# Mutations in a minibinder against a Mucilaginibacter response regulator

The starting design was a helical minibinder of 63 residues, modelled with its second and third helices against a response regulator from Mucilaginibacter. All structures were computed, and each effect reflects a rating of the predicted interface rather than a measurement.

Target sequence: MTKTMFKKILVVEDDRKTLSSLYTLLMQHGYEVQTLTEAEYIFQEVTAFNPHLILLGALSHGSNGAMICAALKSAPLTSKIPVISVLGSKQSLVKLYENADCSPDDFIMKPINAQVLLNKIEYRFIAN

Starting binder sequence: MEEVERWIEELKKLGVKEPSEDVLAFAAVFFFSYPPGEITEEVIERFRKRFREWLELLKEAQQ

Modelled complex:
Amino acid sequence: MTKTMFKKILVVEDDRKTLSSLYTLLMQHGYEVQTLTEAEYIFQEVTAFNPHLILLGALSHGSNGAMICAALKSAPLTSKIPVISVLGSKQSLVKLYENADCSPDDFIMKPINAQVLLNKIEYRFIAN
Amino acid sequence: MEEVERWIEELKKLGVKEPSEDVLAFAAVFFFSYPPGEITEEVIERFRKRFREWLELLKEAQQ
């Protein structure tokens, strides 16, 4: 099975330990991966790397991840790229739900279960 | 919101009077990555630099 071949994932996460773990996990499962620690570079990476999925993690303290997700879904360049949000707390989940304009395609809570994450990613690539 | 008015003003200074949805999303992603009270003149300069770099990438991607 080579269904992960040629799939490109952009991982955005400011915690370098989490970012490194996600990078290693995804590379080991056949994905092409680019990483960012700062959301301000997302559009540059989307334009240059052309990812098929974005893992949008907990960003810089004070970042508004819900509004960042909403912006990605509002623009033609990025709106069709699936977004899976990585959330650090139930309060973050509540904030995401309360913003009606900002619904990621899926989410996962920290601590990240590798198999759960891989299943969610595969679902997005199969479901189209 | 006062923050959105700031991004639009910075885009006008860069010569973008009628920004596309992609340009507006670029600005939103950039500025929402900063806490509201931390948008200094240094952050604005970073915005200008990132915007110009992104425009160059868009030109290259167009072929």
């Amino acid at each position: 099975m080579t269904k992960t071949m040629f799939k490109k994932i952009l991982v955005v996460e400011d915690d370098r330990k989490t970012l490194s773990s996600l990078y290693t996990l995804l590379m080991q499962h056949g994905y092409e991966v680019q990483t960012l620690t700062e959301a301000e570079y997302i559009f540059q990476e989307v334009t240059a790397f052309n990812p098929h999925l974005i893992l949008l993690g907990a960003l810089s303290h004070g970042s508004n991840g819900a509004m960042i997700c909403a912006a990605l879904k509002s623009a033609p360049l990025t709106s069709k790229i699936p977004v899976i949000s990585v959330l650090g707390s139930k309060q973050s989940l509540v904030k995401l739900y309360e913003n009606a304009d900002c619904s990621p395609d899926d989410f996962i809570m920290k601590p990240i279960n590798a198999q759960v994450l891989l299943n969610k990613i595969e679902y997005r690539f199969i479901a189209n | 919101m006062e923050e959105v008015e700031r991004w639009i003003e910075e885009l006008k200074k860069l010569g973008v009077k009628e920004p596309s949805e992609d340009v507006l999303a670029f600005a939103a992603v950039f500025f929402f990555s900063y806490p509201p009270g931390e948008i200094t003149e240094e952050v604005i300069e970073r915005f200008r630099k990132r915007f110009r770099e992104w425009l160059e990438l868009l030109k290259e991607a167009q072929q």

Residues belong to the binder unless labelled as the target's. On helix 2, A25, F26, V29 and F32 covered a hydrophobic patch formed by target I42, F43, M67, I68, A71 and L72, while D22 met the target loop at P76 and L77. F30, Y34, R46 and R50 surrounded target E40. On helix 3, W54 lay against target F43, with L57 and L58 beside target T47.

## Design 1: V to L at position 29, F to S at position 32

Mutating V to L at position 29 and F to S at position 32 gave a large predicted loss against the starting design. V29 had nestled among target I42, F43, I68 and L72, and F32 had covered target N64, M67 and I68. The variant could not be placed reliably. Crowding by leucine or removal of the ring could have been responsible.

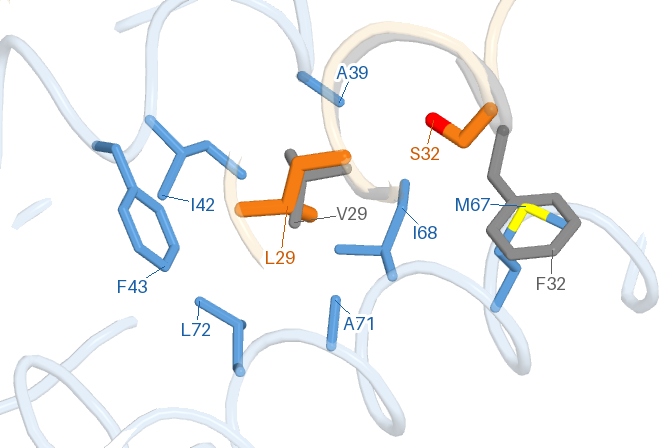
V to L at position 29 and F to S at position 32, old side chains in gray and new in orange, with target residues including F43, M67 and I68 in blue. Dashes in these pictures mark polar contacts in a single prediction; a bond that most other predictions lack is treated as absent in the text.

## Design 2: F to M at position 32

F to M at position 32 was predicted to be deleterious. Methionine still reached target M67 but lost the contacts with target I68 and N64, including the backbone hydrogen bond to the latter. Nearby V29 and S33 also lost contacts, suggesting that the rigid ring helped seat this end of helix 2.

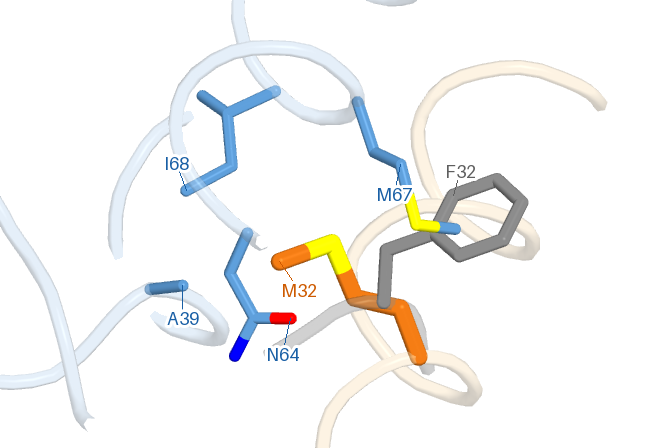
F to M at position 32, with target N64, M67 and I68.

## Design 3: D to F at position 22

With D to F at position 22, the design was predicted to bind worse. Phenylalanine reached target F43 and A75 but gave up contact with target P76 and the hydrogen bond to the backbone of target L77. The added hydrophobic surface apparently did not compensate for that polar anchor.

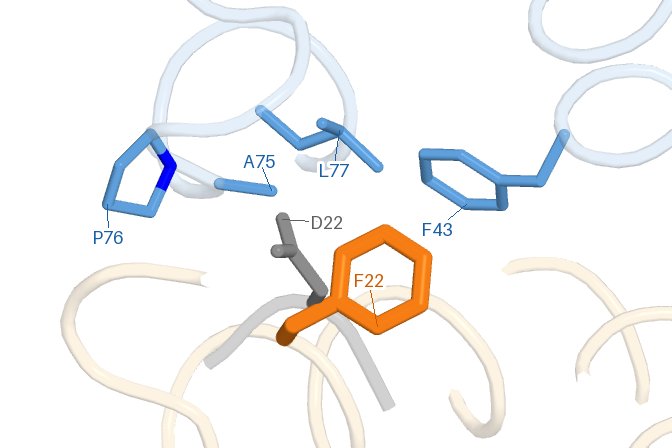
D to F at position 22, with target F43, A75, P76 and L77.

## Design 4: E to S at position 2, A to G at position 25

E to S at position 2 with A to G at position 25 produced a predicted gain, and this design became the incumbent. Position 2, in the N-terminal loop, had no lasting target contact. A25 had pressed against target F43 and A71, whereas glycine only grazed them, and E21 and P35 now reached target P76 and H61, respectively. Removing the methyl group may have let helix 2 settle closer, although neither mutation was tested alone.

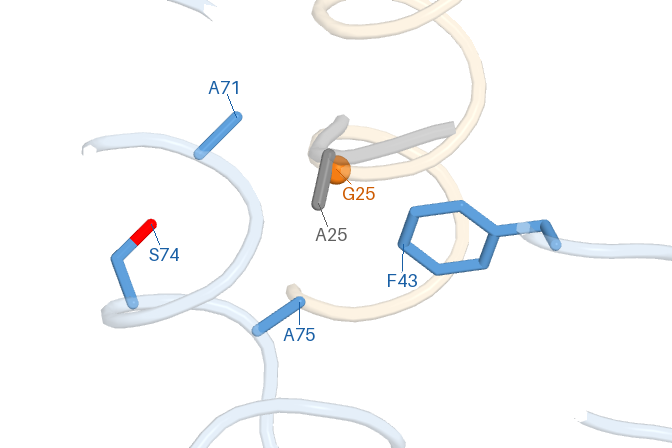
A to G at position 25, with target F43, A71 and A75.

## Design 5: E to D at position 53

E to D at position 53 was predicted to be neutral and was not kept. Both acids only brushed target Q44 from helix 3. R50 lost its hydrogen bond to target Y41 at no evident cost.

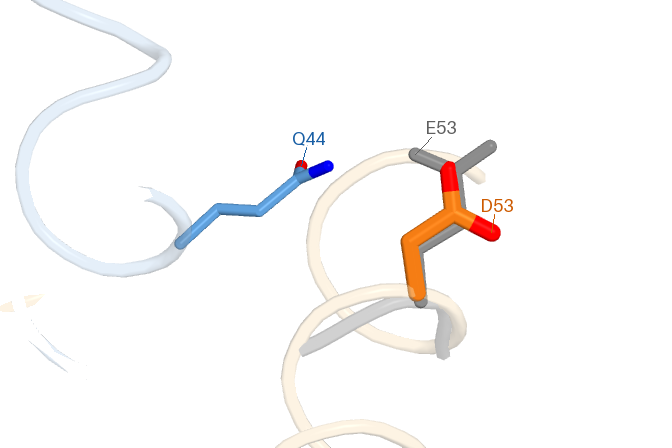
E to D at position 53, beside target Q44.

## Design 6: W to F at position 54

The predicted effect of W to F at position 54 was strongly negative. Phenylalanine stayed against target F43 and L77 but lost contact with target Q44 and the hydrogen bond to target T47, from which L58 also withdrew. The site probably needed the larger indole ring, its NH donor, or both.

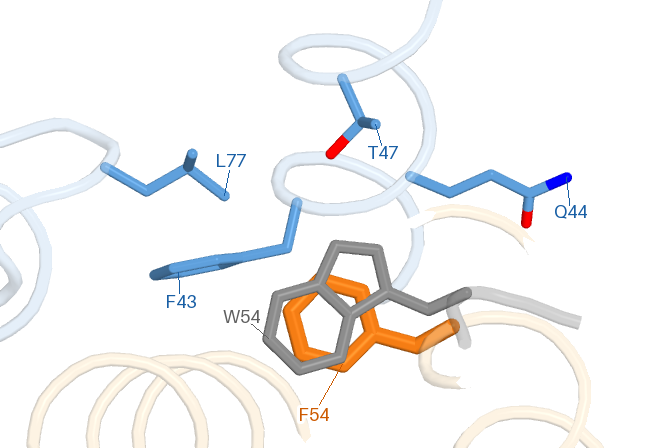
W to F at position 54, with target F43, Q44, T47 and L77.

## Design 7: S to L at position 33, R to H at position 46

Combining S to L at position 33 with R to H at position 46 caused a large predicted loss. Leucine leaned on target E40, but the backbone hydrogen bonds from position 33 to target S63 and from F32 to target N64 disappeared. Histidine, shorter and mostly uncharged, did not reproduce the incumbent's salt bridges from R46 to target E38 and E40. Either disruption could explain the result.

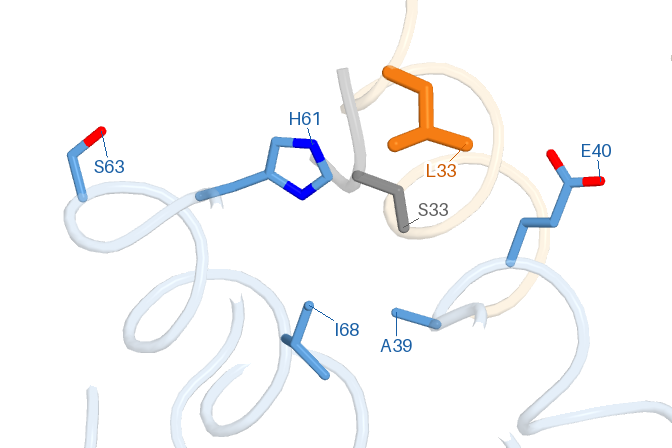
S to L at position 33, with target E40, H61 and S63.

## Design 8: F to Y at position 26

F to Y at position 26 left predicted binding about unchanged, so the incumbent stood. Tyrosine preserved the ring contact with target F43 and added a hydrogen bond to target Q44. Elsewhere, S33 gained a hydrogen bond to the backbone of target E40, while R46 lost its salt bridge to target E38.

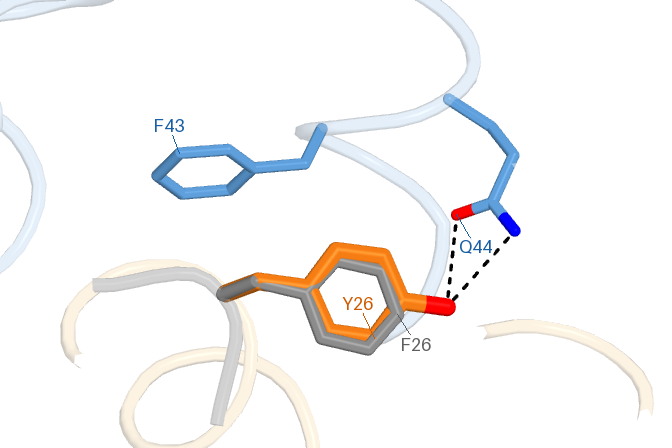
F to Y at position 26, with target F43 and Q44.

## Design 9: G to D at position 25, E to A at position 53

The design with G to D at position 25 and E to A at position 53 was expected to be a much weaker binder. No dependable arrangement of the complex emerged. G25 had faced target F43, A71 and A75, a nonpolar setting where a carboxylate would probably be costly to bury. Removing the acid near target Q44 may also have contributed.

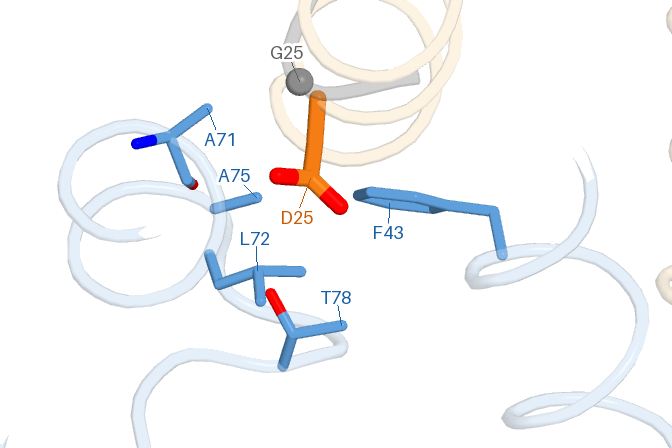
G to D at position 25, overlaid on the incumbent's pose, with target F43, A71 and A75.

## Design 10: V to W at position 29, S to V at position 33

V to W at position 29 with S to V at position 33 was predicted to be strongly deleterious. The binder's placement became uncertain. Tryptophan may have been too large for the space between target F43 and I68, and branched valine may have distorted the helix end that had bonded to target S63.

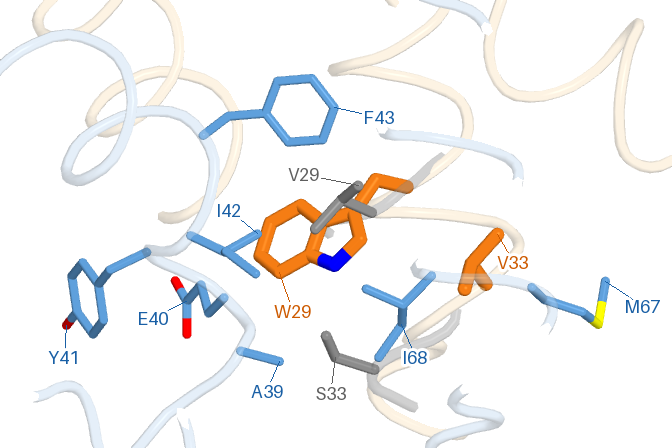
V to W at position 29 and S to V at position 33, with target E40, I42, F43 and I68.

## Design 11: E to M at position 53

E to M at position 53 had a negative predicted effect. Methionine, like glutamate, only skimmed target Q44, and no contact was lost, so the contacts did not explain the result. Since aspartate had been tolerated, charge or polarity may have mattered here.

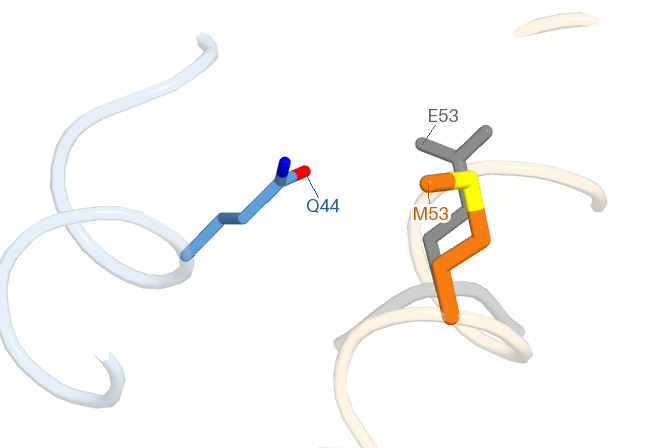
E to M at position 53, beside target Q44.

## Design 12: A to V at position 61

A to V at position 61 brought no appreciable predicted change and was not carried forward. Near the end of helix 3, valine made fuller contact with target T47, and L57 reached target A48, while P35 left target H61. Extra packing at this edge seemed to add little.

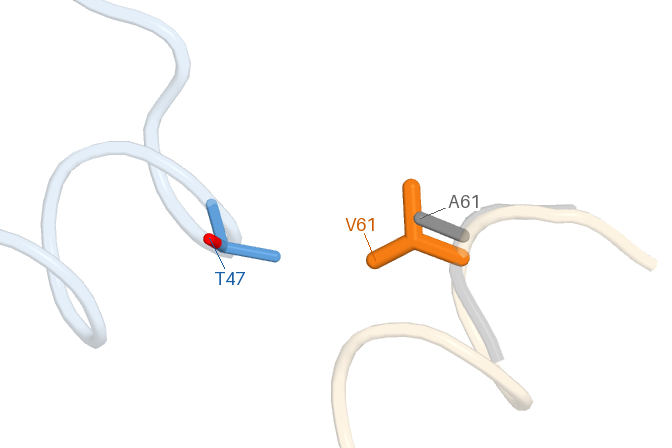
A to V at position 61, beside target T47.

## Design 13: L to Y at position 58

L to Y at position 58 was predicted to be beneficial and joined the incumbent. Leucine had rested on target T47, which tyrosine scarcely reached, and P35 lost contact with target H61. These reduced contacts did not account for the gain.

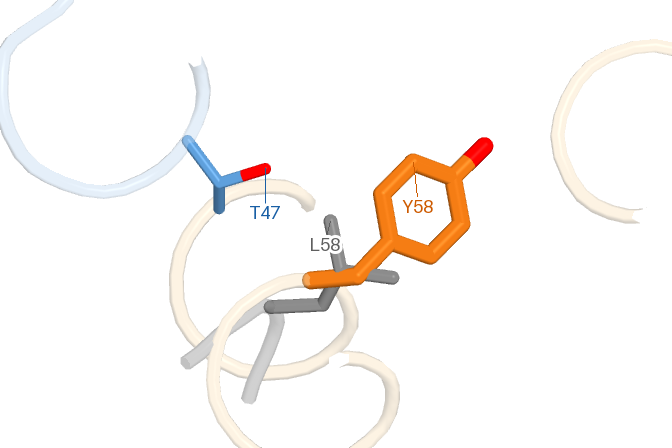
L to Y at position 58, beside target T47.

## Design 14: W to Q at position 7

With W to Q at position 7, the design was predicted to bind better and became the incumbent. Neither residue made persistent target contact from helix 1. Any benefit of the smaller, polar side chain was presumably indirect, perhaps through the binder's own fold.

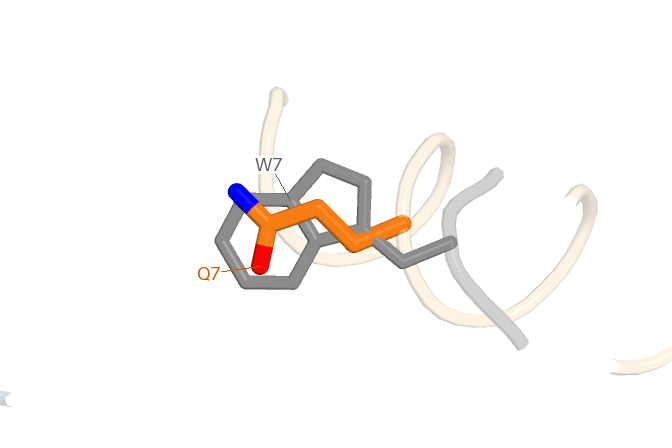
W to Q at position 7, with no target residue near enough to be drawn.

## Design 15: F to R at position 30

A large predicted loss followed F to R at position 30. The ring had lain against target E40, but the variant had no well-defined position on the target. Although arginine can pair with glutamate, its charge may have been poorly accommodated so near the hydrophobic patch, or the ring may have supported the binder's fold.

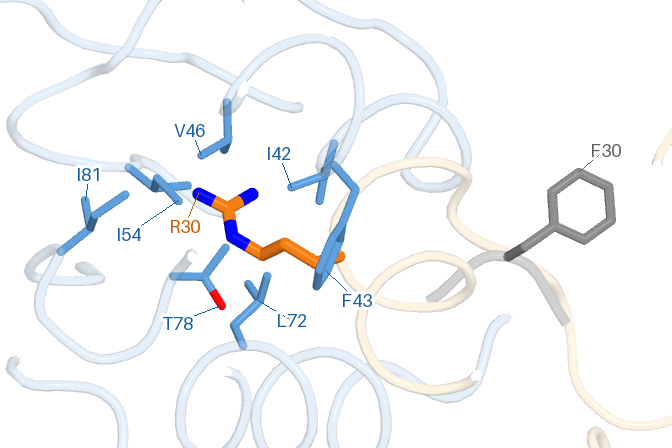
F to R at position 30, overlaid on the incumbent's pose, with target I42, F43 and L72.

## Design 16: F to V at position 26

For F to V at position 26, the predicted effect was strongly negative. Valine still touched target F43, but F32 lost target I68, and S33 lost the hydrogen bond to the backbone of target E40 present in the incumbent. Given the tolerance of tyrosine, an aromatic ring here probably helped hold helix 2 in position.

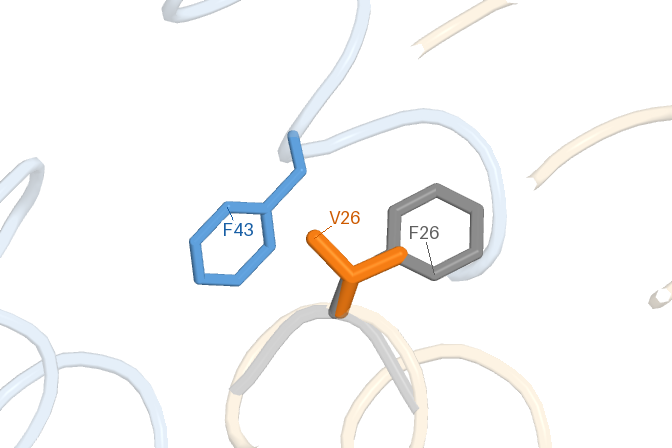
F to V at position 26, beside target F43.

## Design 17: A to I at position 28

A to I at position 28 was expected to yield a weaker binder. Alanine had only grazed target A71, whereas isoleucine sat against both target M67 and A71. However, F32 parted from target I68, and S33 lost its hydrogen bond to the backbone of target E40. The added bulk may have shifted helix 2.

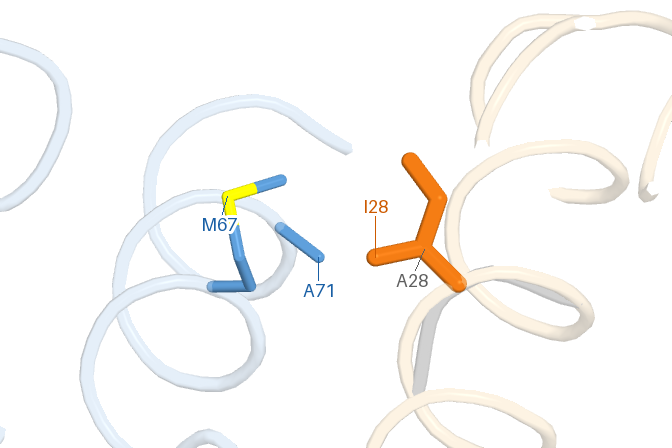
A to I at position 28, with target M67 and A71.

## Design 18: D to E at position 22, G to A at position 25

The design with D to E at position 22 and G to A at position 25 was predicted to bind far worse. Glutamate kept the hydrogen bond to the backbone of target L77, and alanine again pressed on target F43 and A71. Yet E21 lost target P76, and F32 lost target I68. This fitted a need for close approach at position 25, although the longer acid could also have been responsible.

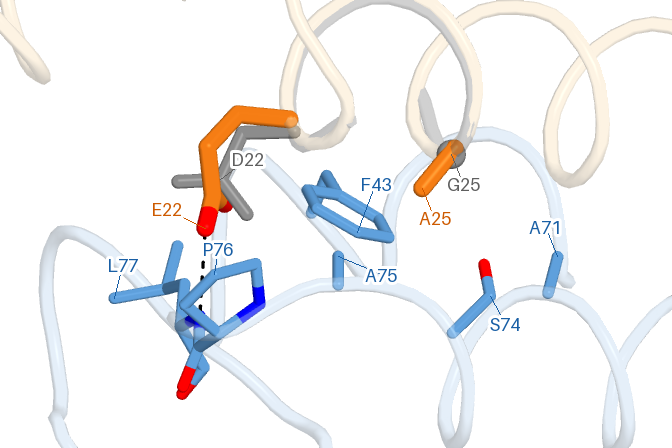
D to E at position 22 and G to A at position 25, with target F43, A71, P76 and L77.

## Design 19: F to L at position 30, F to Q at position 32

F to L at position 30 with F to Q at position 32 led to a large predicted loss. No reliable binding arrangement was found. The mutations removed the rings that had covered target E40 and target N64, M67 and I68. The result agreed with earlier losses at both positions, without separating their contributions.

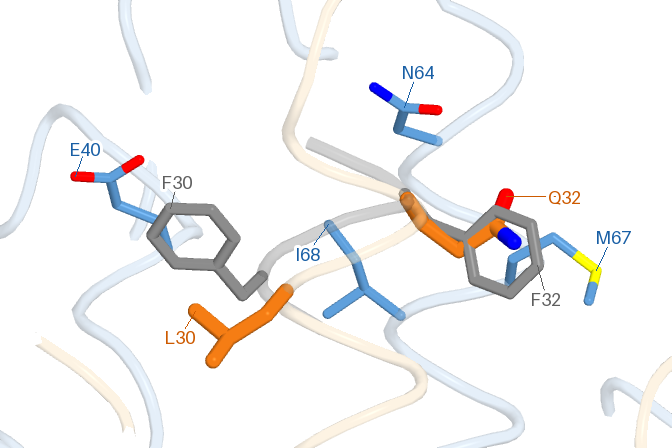
F to L at position 30 and F to Q at position 32, with target E40, N64, M67 and I68.

## The final design and the target's preferences

Design 14 was the best overall, with a confidently modelled interface and a large predicted gain over the start. It carried E to S at position 2, W to Q at position 7, A to G at position 25 and L to Y at position 58.

Final binder sequence: MSEVERQIEELKKLGVKEPSEDVLGFAAVFFFSYPPGEITEEVIERFRKRFREWLELYKEAQQ

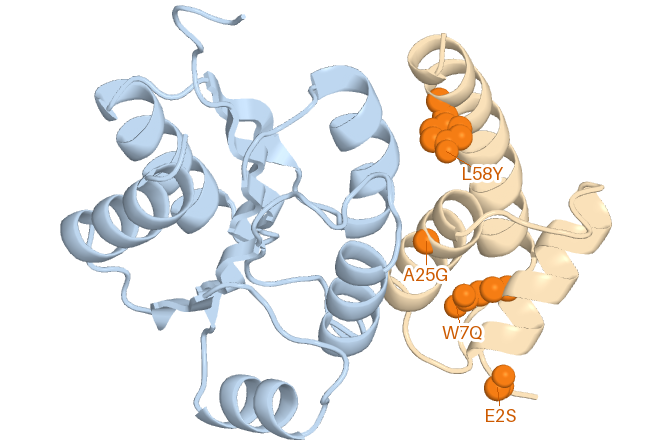
The whole final complex, with the target in pale blue, the binder in pale orange and side chains that differ from the start as orange spheres.

The predictions favored a helix lying close against the hydrophobic patch around target F43, M67 and I68. This meant phenylalanine or tyrosine at position 26, phenylalanine at 30 and 32, and a small residue at 28. Glycine at 25 and compact valine at 29 also appeared preferable, though that evidence came from paired mutations.

Around this patch, the predictions favored D22 bonding to the backbone of target L77, and W54 covering target F43 while bonding to target T47. S33, Y34 and R46 supplied polar partners for target E40, with R50 beside target Y41, although their individual roles were not isolated. Q7, Y58 and an acid at 53 were favored for reasons the contacts did not reveal.

The mutations to avoid, according to these predictions, were those that shrank or removed the central aromatic rings, or put bulk or charge where helix 2 approached the target most closely. Additional contacts alone were no reliable sign of a predicted gain.